Scientist: Which surface of the target, a Uma2 family endonuclease from the Terrabacteria group, does this 84-residue minibinder cover?

Target: MAHPDERTRMHEDLPELLFVERAVVTNPVTVEVDRPGAVHPRVTGFWWHEHFYRVIKIVESRYEAGETFYRTVTDRGCVDLRRFRRIHPRTMRVSVGWEVCAEIDAMEIPRSR

Starting binder: MSERYRERLEGLREFLEELEREGVLERLSPNYKNDREKREARRAFYRFVDLLRARMGDIFDFKPSFENRYIYAGRTEEGRREAR

In silico complex, binder last:
């Protein structure tokens, strides 16, 4: 991988300034994290619709009613994830569950003329 | 996705191209060197958000983040009805 020499931090445009909600969904997913067992592991990817989505960036996260929401940019598009607690009714064990909760379109902002 | 919603998205894209032609988007540069330039960039960013709200605020609830350099367009109640 080569870093183009005309690309500096001072001259890099943000490639997308506008994220548009395409759909609100509720789809359980299997998530991969960088530090299993850490208190706050970073999401690195997830399996959804039989495709692996590699998380490039977490644009924002927020906490609401004991749940965490992550707005992600992946190699296959932008997706919001929800992290929540799940209690198994038989064993009463608590585990972490993950869902895709929104599909997002990144709309390109015209920067070049 | 409904055809009406697609037309609204195309309209938004066309509006962004119009703003680019008018030079509005040039002021959204992330490259500021001092507090004065940062304040100017912040004003331009929120002015841009105001333009988006004026044009598309009926179906989108625009949530800006100057610090993160993005705008999220969630759907309003009316926008959800149009999306089917």
């Amino acid at each position: 991988m080569a870093h183009p020499d005309e690309r500096t931090r001072m001259h890099e445009d943000l490639p997308e300034l506008l994220f548009v909600e395409r759909a609100v969904v509720t789809n359980p997913v299997t998530v991969e994290v960088d530090r299993p067992g850490a208190v706050h592991p970073r999401v690195t990817g997830f399996w959804w619709h039989e495709h692996f989505y590699r998380v490039i960036k977490i644009v924002e996260s927020r906490y609401e009613a004991g749940e965490t929401f992550y707005r992600t940019v992946t190699d296959r598009g932008c997706v919001d994830l929800r992290r929540f607690r799940r209690i198994h009714p038989r064993t009463m064990r608590v585990s972490v569950g993950w869902e895709v909760c929104a599909e997002i379109d990144a709309m390109e902002i015209p920067r070049s003329r | 996705m409904s055809e009406r919603y697609r037309e609204r998205l195309e309209g938004l894209r066309e509006f962004l191209e119009e703003l680019e032609r008018e030079g509005v988007l040039e002021r959204l540069s992330p490259n500021y060197k001092n507090d004065r330039e940062k304040r100017e960039a912040r004003r331009a960013f929120y002015r841009f958000v105001d333009l988006l709200r004026a044009r598309m605020g009926d179906i989108f609830d625009f949530k800006p983040s100057f610090e993160n350099r993005y705008i999220y367009a969630g759907r309003t109640e009316e926008g959800r009805r149009e999306a089917r």

Colleague: Mainly the target's strand from Leu17 to Arg22 and a neighbouring patch around Met107 and Pro110. The binder's second strand pairs with that strand through backbone hydrogen bonds, while its first helix lies across the patch. All structures and binding outcomes here are computed, not measured. Each design is compared with the template, the best design so far.

Scientist: What's the likely effect of Asn31→Phe?

Colleague: Likely no real change in binding. Neither side chain at this binder loop position keeps a steady hold on the target, so the new ring apparently adds little. The template stays.

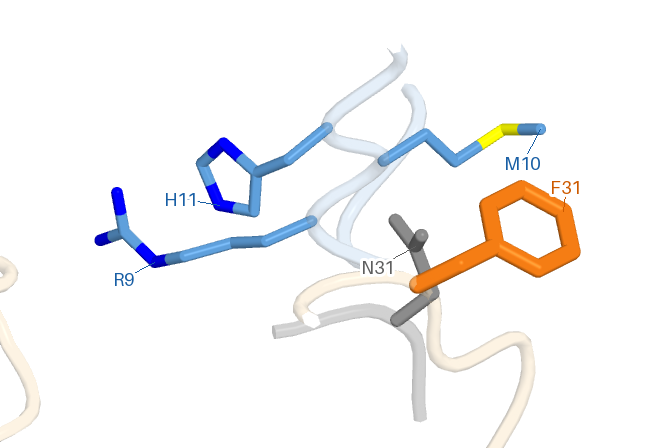
Asn31→Phe, with the old side chain gray, the new one orange, and target Arg9, Met10 and His11 blue. Here and below, any dashes link polar atoms that lie close in one sampled model; only those that persist from model to model count as bonds in the text.

Scientist: How does Glu26→Asp/Arg75→Gln affect recognition of the target?

Colleague: Predicted recognition improves, and this becomes the template. In the binder's second strand, Arg75 rests against target Glu21 and Arg22 and hydrogen-bonds to the latter's backbone. Gln75 keeps that bond and adds hydrogen bonding to target Glu21. Binder loop position 26 makes no lasting contact either way. Glutamine may suit the exposed backbone better, but the substitutions aren't separated.

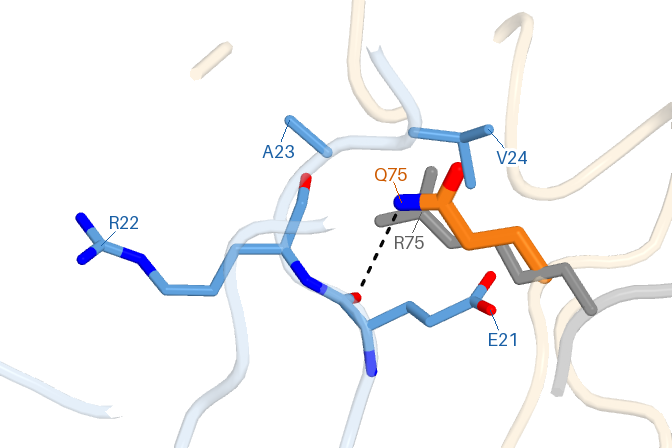
Arg75→Gln with target Glu21, Arg22, Ala23 and Val24.

Scientist: Does Ile71→Trp bring about stronger binding than the template's?

Colleague: No; predicted binding about matches the template's, so Ile71 stays. In the binder's second strand, isoleucine touches target Leu18 and pairs with the backbone of Leu17 and Phe19. Tryptophan touches target Leu18 and Ile109 but loses the Leu17 pairing. There seems to be room for a larger hydrophobic group, without net benefit.

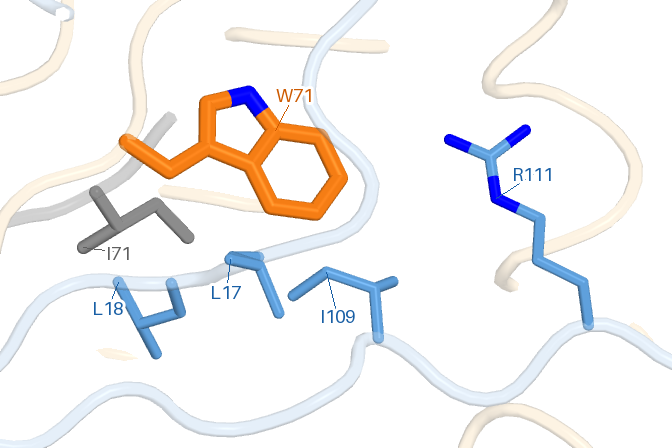
Ile71→Trp with target Leu17, Leu18, Ile109 and Arg111.

Scientist: Suppose Tyr70→Trp/Tyr72→Arg/Ala83→Trp were present. Would this be a poorer binder?

Colleague: Yes, a poorer one in the predictions. On the binder's second strand, Trp70 still covers target Leu17 and Phe19 but loses tyrosine's hydrogen bond to target Glu60. Binder Arg72 gives up packing against target Phe19, Glu21 and Arg71; it forms a salt bridge with target Glu60, but sits near the like charges of Arg62 and Arg71. In the binder's third helix, Trp83 finds no steady partner. Lost aromatic packing and repulsion may both contribute.

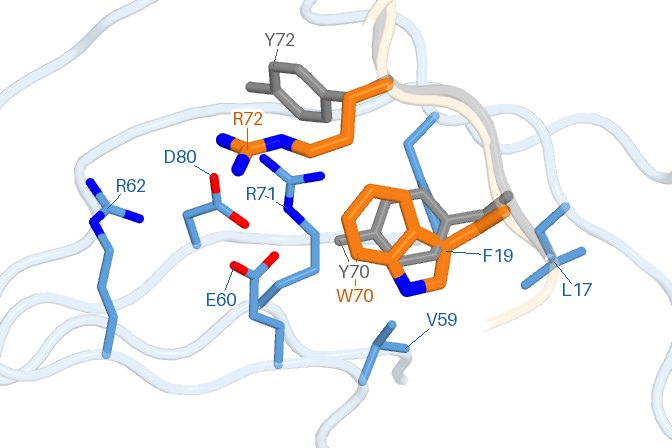
Tyr70→Trp/Tyr72→Arg with target Leu17, Phe19, Glu60, Arg62 and Arg71.

Scientist: Does the Leu12→Lys variant enhance binding?

Colleague: No, it greatly reduces predicted binding. Leu12, in the binder's first helix, nestles against target Leu18 and Met107. With lysine the binder can't be placed reliably, plausibly because burying a charge among those hydrophobic side chains is costly.

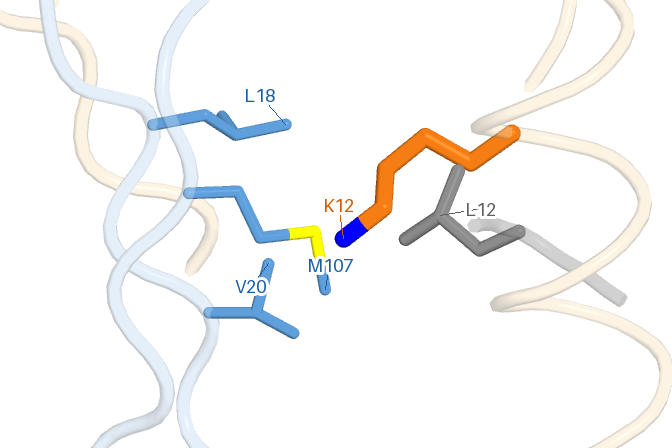
Leu12→Lys with target Leu18, Val20 and Met107.

Scientist: What's the likely effect of Arg8→Trp?

Colleague: Likely a gain in binding, and Trp8 joins the template. Neither residue at this first-helix position steadily touches the target. Nearby, binder Tyr5 moves its hydrogen bond from the backbone of target Glu21 to that of Val20 and packs against both. The benefit may be indirect, through how the helix sits.

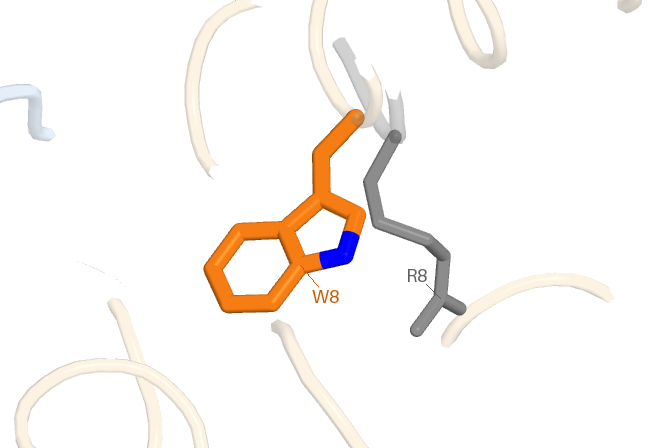
Arg8→Trp, with the old binder laid onto the new pose and no target residue close enough to draw.

Scientist: Could you help me understand what Lys38→Phe does to recognition?

Colleague: Predicted recognition suffers badly, and no dependable bound arrangement emerges. Lys38, in the binder's second helix, has no lasting target contact, so the contacts don't explain this loss.

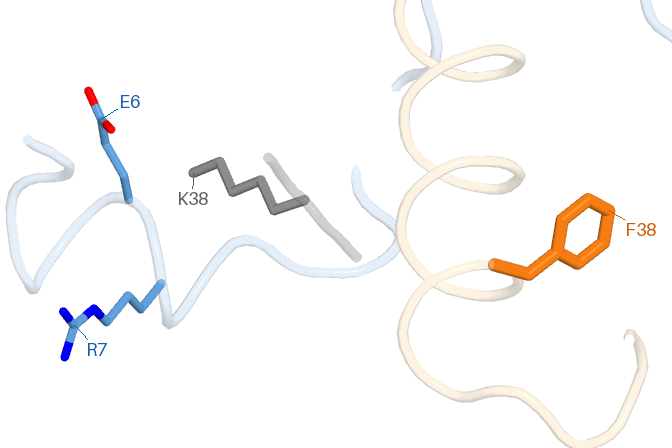
Lys38→Phe laid onto the earlier design's pose, with target Glu6 and Arg7.

Scientist: Does Leu25→Val/Phe48→Ile/Glu67→Asn bring about stronger binding?

Colleague: Yes, stronger binding is predicted, making this the template. In a binder loop, Val25 keeps leucine's contact with target Pro110 and adds Arg111. In the second helix, Ile48 only grazes target Ile109, where phenylalanine packs, while binder loop position 67 stays unengaged. The binder shifts: its Leu16 meets target Met107, its Asp26 meets Ser112, and its Arg69 hydrogen-bonds to the Leu14 backbone, though its Tyr70 and Tyr72 lose hydrogen bonds. Smaller side chains may permit better seating, but no single substitution can take the credit.

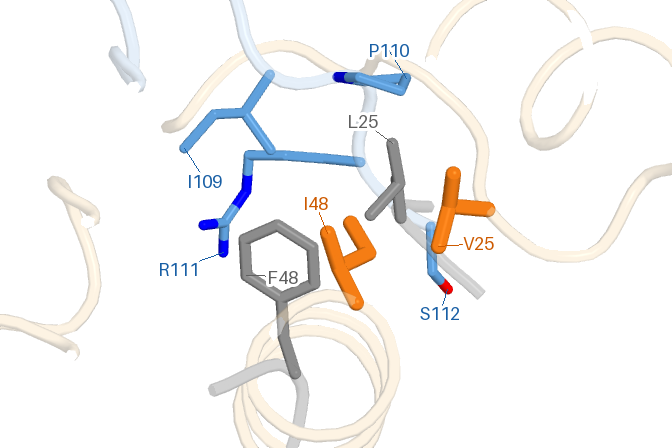
Leu25→Val/Phe48→Ile with target Ile109, Pro110, Arg111 and Ser112.

Scientist: Suppose Phe62→Gly were present. Would binding be poorer?

Colleague: Yes, it is expected to be far poorer, with no convincing placement on the target. Phe62, in the binder's first strand, covers target Leu18. Glycine removes that ring and may also loosen the strand.

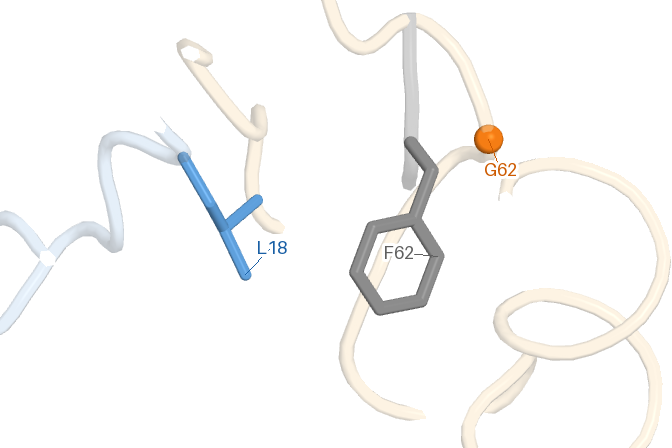
Phe62→Gly laid onto the earlier design's pose, with target Leu18.

Scientist: Does the Leu16→Gly/Asp26→Tyr/Tyr70→Val design enhance binding?

Colleague: No, modelled binding drops sharply. In the first helix, Leu16 lies against target Met107 and Pro110, whereas glycine hardly reaches Pro110. Binder position 26 trades target Ser112 and Arg113 for Leu17. Binder Val70 keeps target Phe19 but loses Leu17 and Val59, and the whole binder moves. Thinner hydrophobic coverage is a plausible cause, though the individual effects are unresolved.

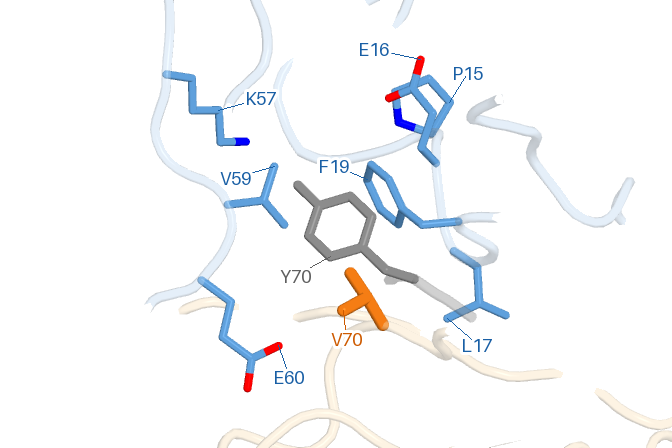
Tyr70→Val with target Leu17, Phe19, Val59 and Glu60.

Scientist: What's the likely effect of Tyr5→Phe/Glu20→Gly/Ile71→Ser?

Colleague: Likely a large loss in binding. Without its hydroxyl, binder position 5 loses hydrogen bonds to target Asp105 and the Val20 backbone, and most of its packing goes too. Further along that helix, Gly20 only skims target Pro110, where glutamate rests. Binder Ser71 preserves strand pairing but no longer covers target Leu18 and Ile109. Together, these suggest that backbone pairing needs side-chain support.

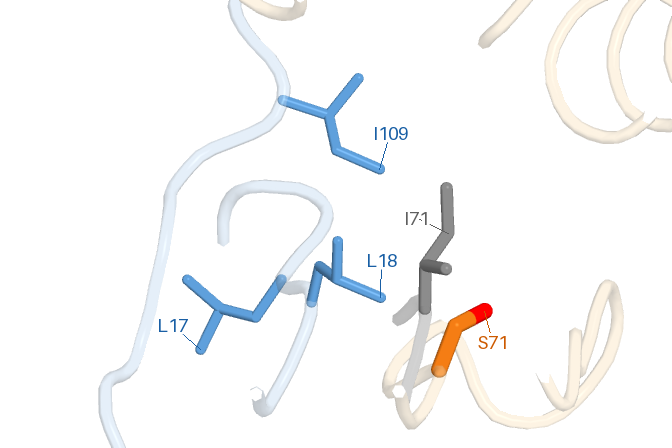
Ile71→Ser with target Leu17, Leu18 and Ile109.

Scientist: I wonder how Asp26→Met affects recognition.

Colleague: Predicted recognition looks essentially the same, so Asp26 stays. Aspartate touches target Ser112 and Arg113; methionine reaches target Glu16, Ile109, Pro110 and Arg111, with backbone hydrogen bonds to Pro110 and Ser112. Meanwhile, binder Gln75 loses a hydrogen bond to target Glu21. A better-connected loop needn't make a better design.

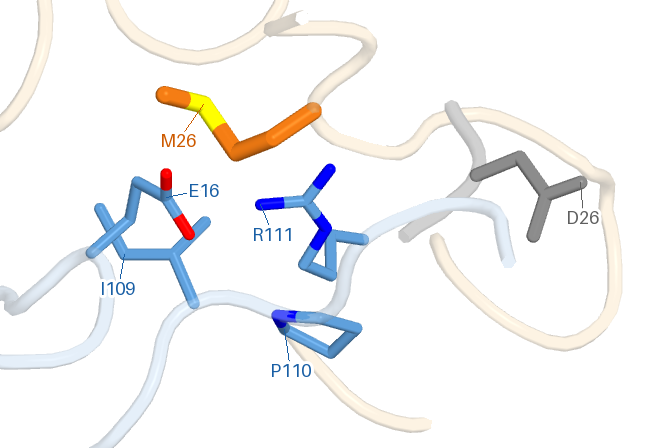
Asp26→Met, with the old binder laid onto the new pose, beside target Glu16, Ile109, Pro110 and Arg111.

Scientist: Does Phe60→Glu/Ile71→Phe give stronger binding than the template's?

Colleague: No, computed binding weakens greatly, and the binder's placement becomes uncertain. Phe60, in its first strand, covers target Val20, while its Ile71 covers target Leu18 and Ile109. Since tryptophan is tolerated at 71 in an earlier template, I suspect the charge beside target Val20, but this pair doesn't isolate it.

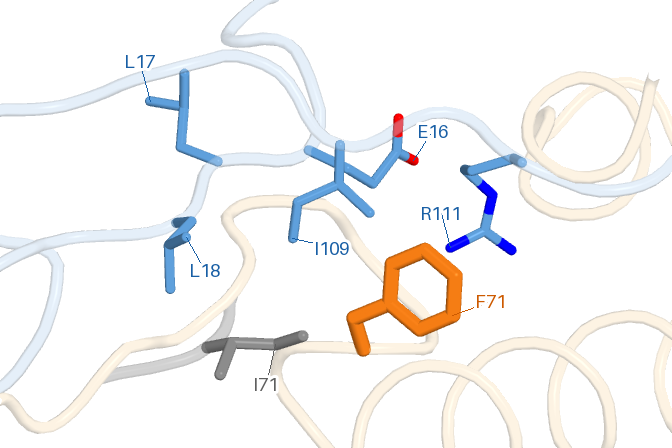
Ile71→Phe laid onto the earlier design's pose, with target Leu17, Leu18 and Ile109.

Scientist: Suppose Phe60→Tyr were present. Would this be a poorer binder?

Colleague: No, it is predicted to be about as good as before. Tyrosine covers target Val20 as phenylalanine does, suggesting that the ring matters and the hydroxyl adds little. The template keeps Phe60.

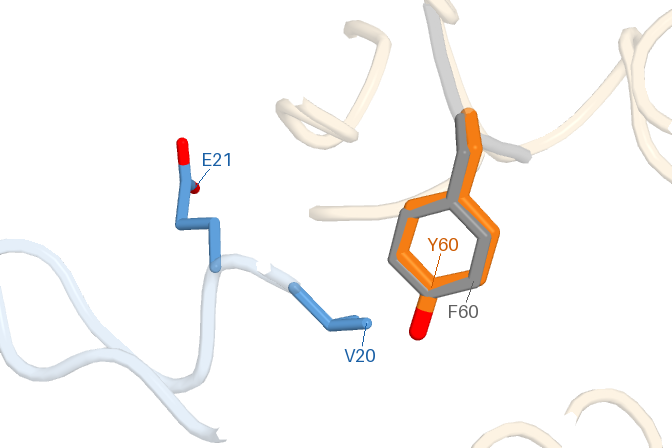
Phe60→Tyr with target Val20 and Glu21.

Scientist: Does the Leu12→Trp/Ile71→Lys variant enhance binding?

Colleague: No, it severely reduces predicted binding, leaving no trustworthy complex. In the template, binder Leu12 sits against target Val20 and Met107, and binder Ile71 against target Leu18 and Ile109. Tryptophan may crowd the first site, while lysine brings charge to the hydrophobic second; either could be responsible.

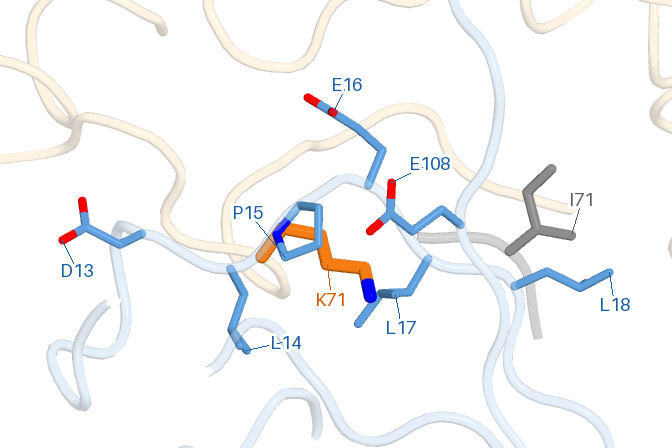
Ile71→Lys laid onto the earlier design's pose, with target Glu16, Leu17, Leu18 and Glu108.

Scientist: What's the likely effect of Leu16→Ala?

Colleague: Likely a large loss in binding. Leucine spans target Met107 and Pro110, but alanine just brushes Pro110. The binder shifts, its Glu20 leaves target Pro110, and its Tyr5 loses the bond to the target's Val20 backbone. Alanine suits helices, so missing hydrophobic bulk is the likelier cause, consistent with the design containing Gly16.

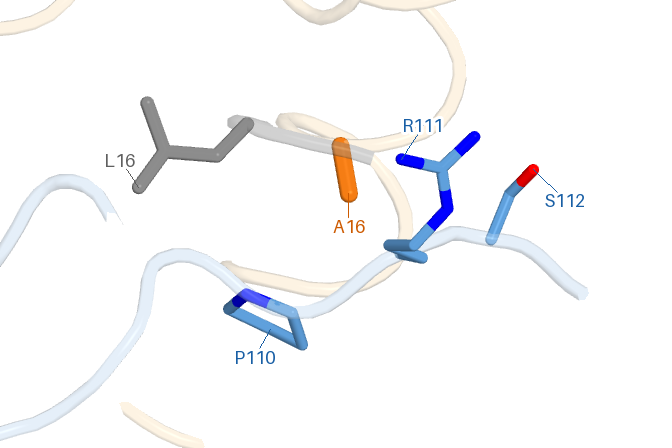
Leu16→Ala, with the old binder laid onto the new pose, beside target Pro110, Arg111 and Ser112.

Scientist: How well does the binder recognise the target with Leu12→Tyr?

Colleague: Recognition suffers greatly in the predictions. Tyrosine keeps target Met107 and hydrogen-bonds to the Glu108 backbone, but loses Val20. Binder Tyr5 also loses contacts with target Val20, Glu21 and Asp105. Taken with lysine and tryptophan, this suggests that binder position 12 needs a modestly sized, nonpolar side chain.

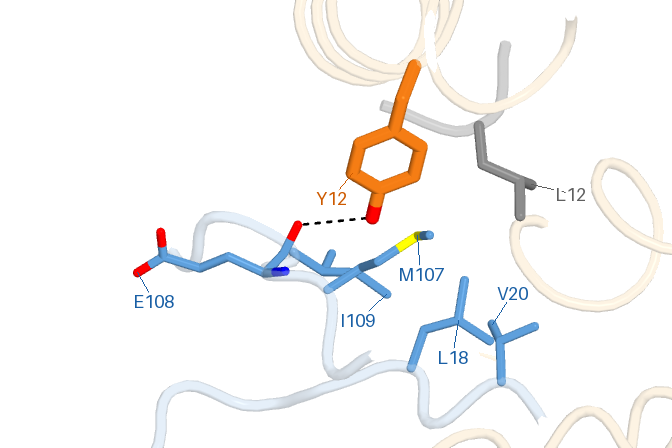
Leu12→Tyr with target Leu18, Val20, Met107, Glu108 and Ile109.

Scientist: Which design is best overall?

Colleague: The one carrying Arg8→Trp/Leu25→Val/Glu26→Asp/Phe48→Ile/Glu67→Asn/Arg75→Gln. It is predicted to bind far better than the start, with a confidently modelled interface.

Its sequence: MSERYREWLEGLREFLEELEREGVVDRLSPNYKNDREKREARRAFYRIVDLLRARMGDIFDFKPSFNNRYIYAGQTEEGRREAR

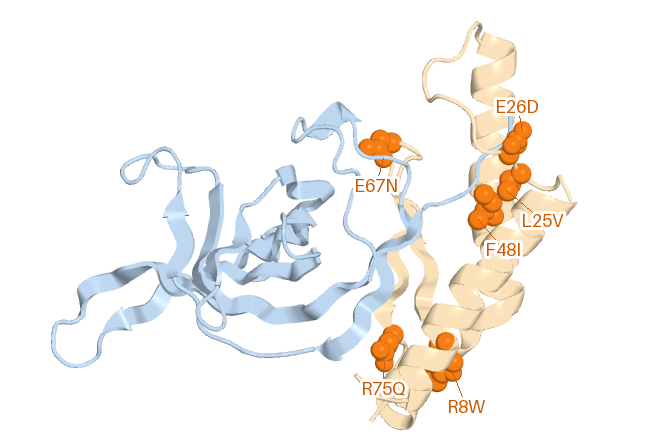
The final complex, with the target pale blue, the binder pale orange, and side chains that differ from the start as orange spheres.

Scientist: So what does this target want from a binder?

Colleague: The predictions favor a strand paired with target Leu17, Phe19 and Glu21, supported by hydrophobic side chains. That means a nonpolar residue at binder position 71 over target Leu18, tyrosines at binder 70 and 72 beside target Phe19, and rings at binder 60 and 62 over target Val20 and Leu18. Binder Gln75 extends the hydrogen bonding, though it arrives with another substitution.

On the first helix, they favor leucines at 12 and 16 against target Val20, Met107 and Pro110, with binder Tyr5 hydrogen-bonding to target Val20 and Asp105, and binder Trp8 apparently helping indirectly. They disfavor charge in the hydrophobic contacts, bulky rings at binder position 12, trimming 16 or 62, and phenylalanine at 38, even though the lysine there has no steady partner on the target.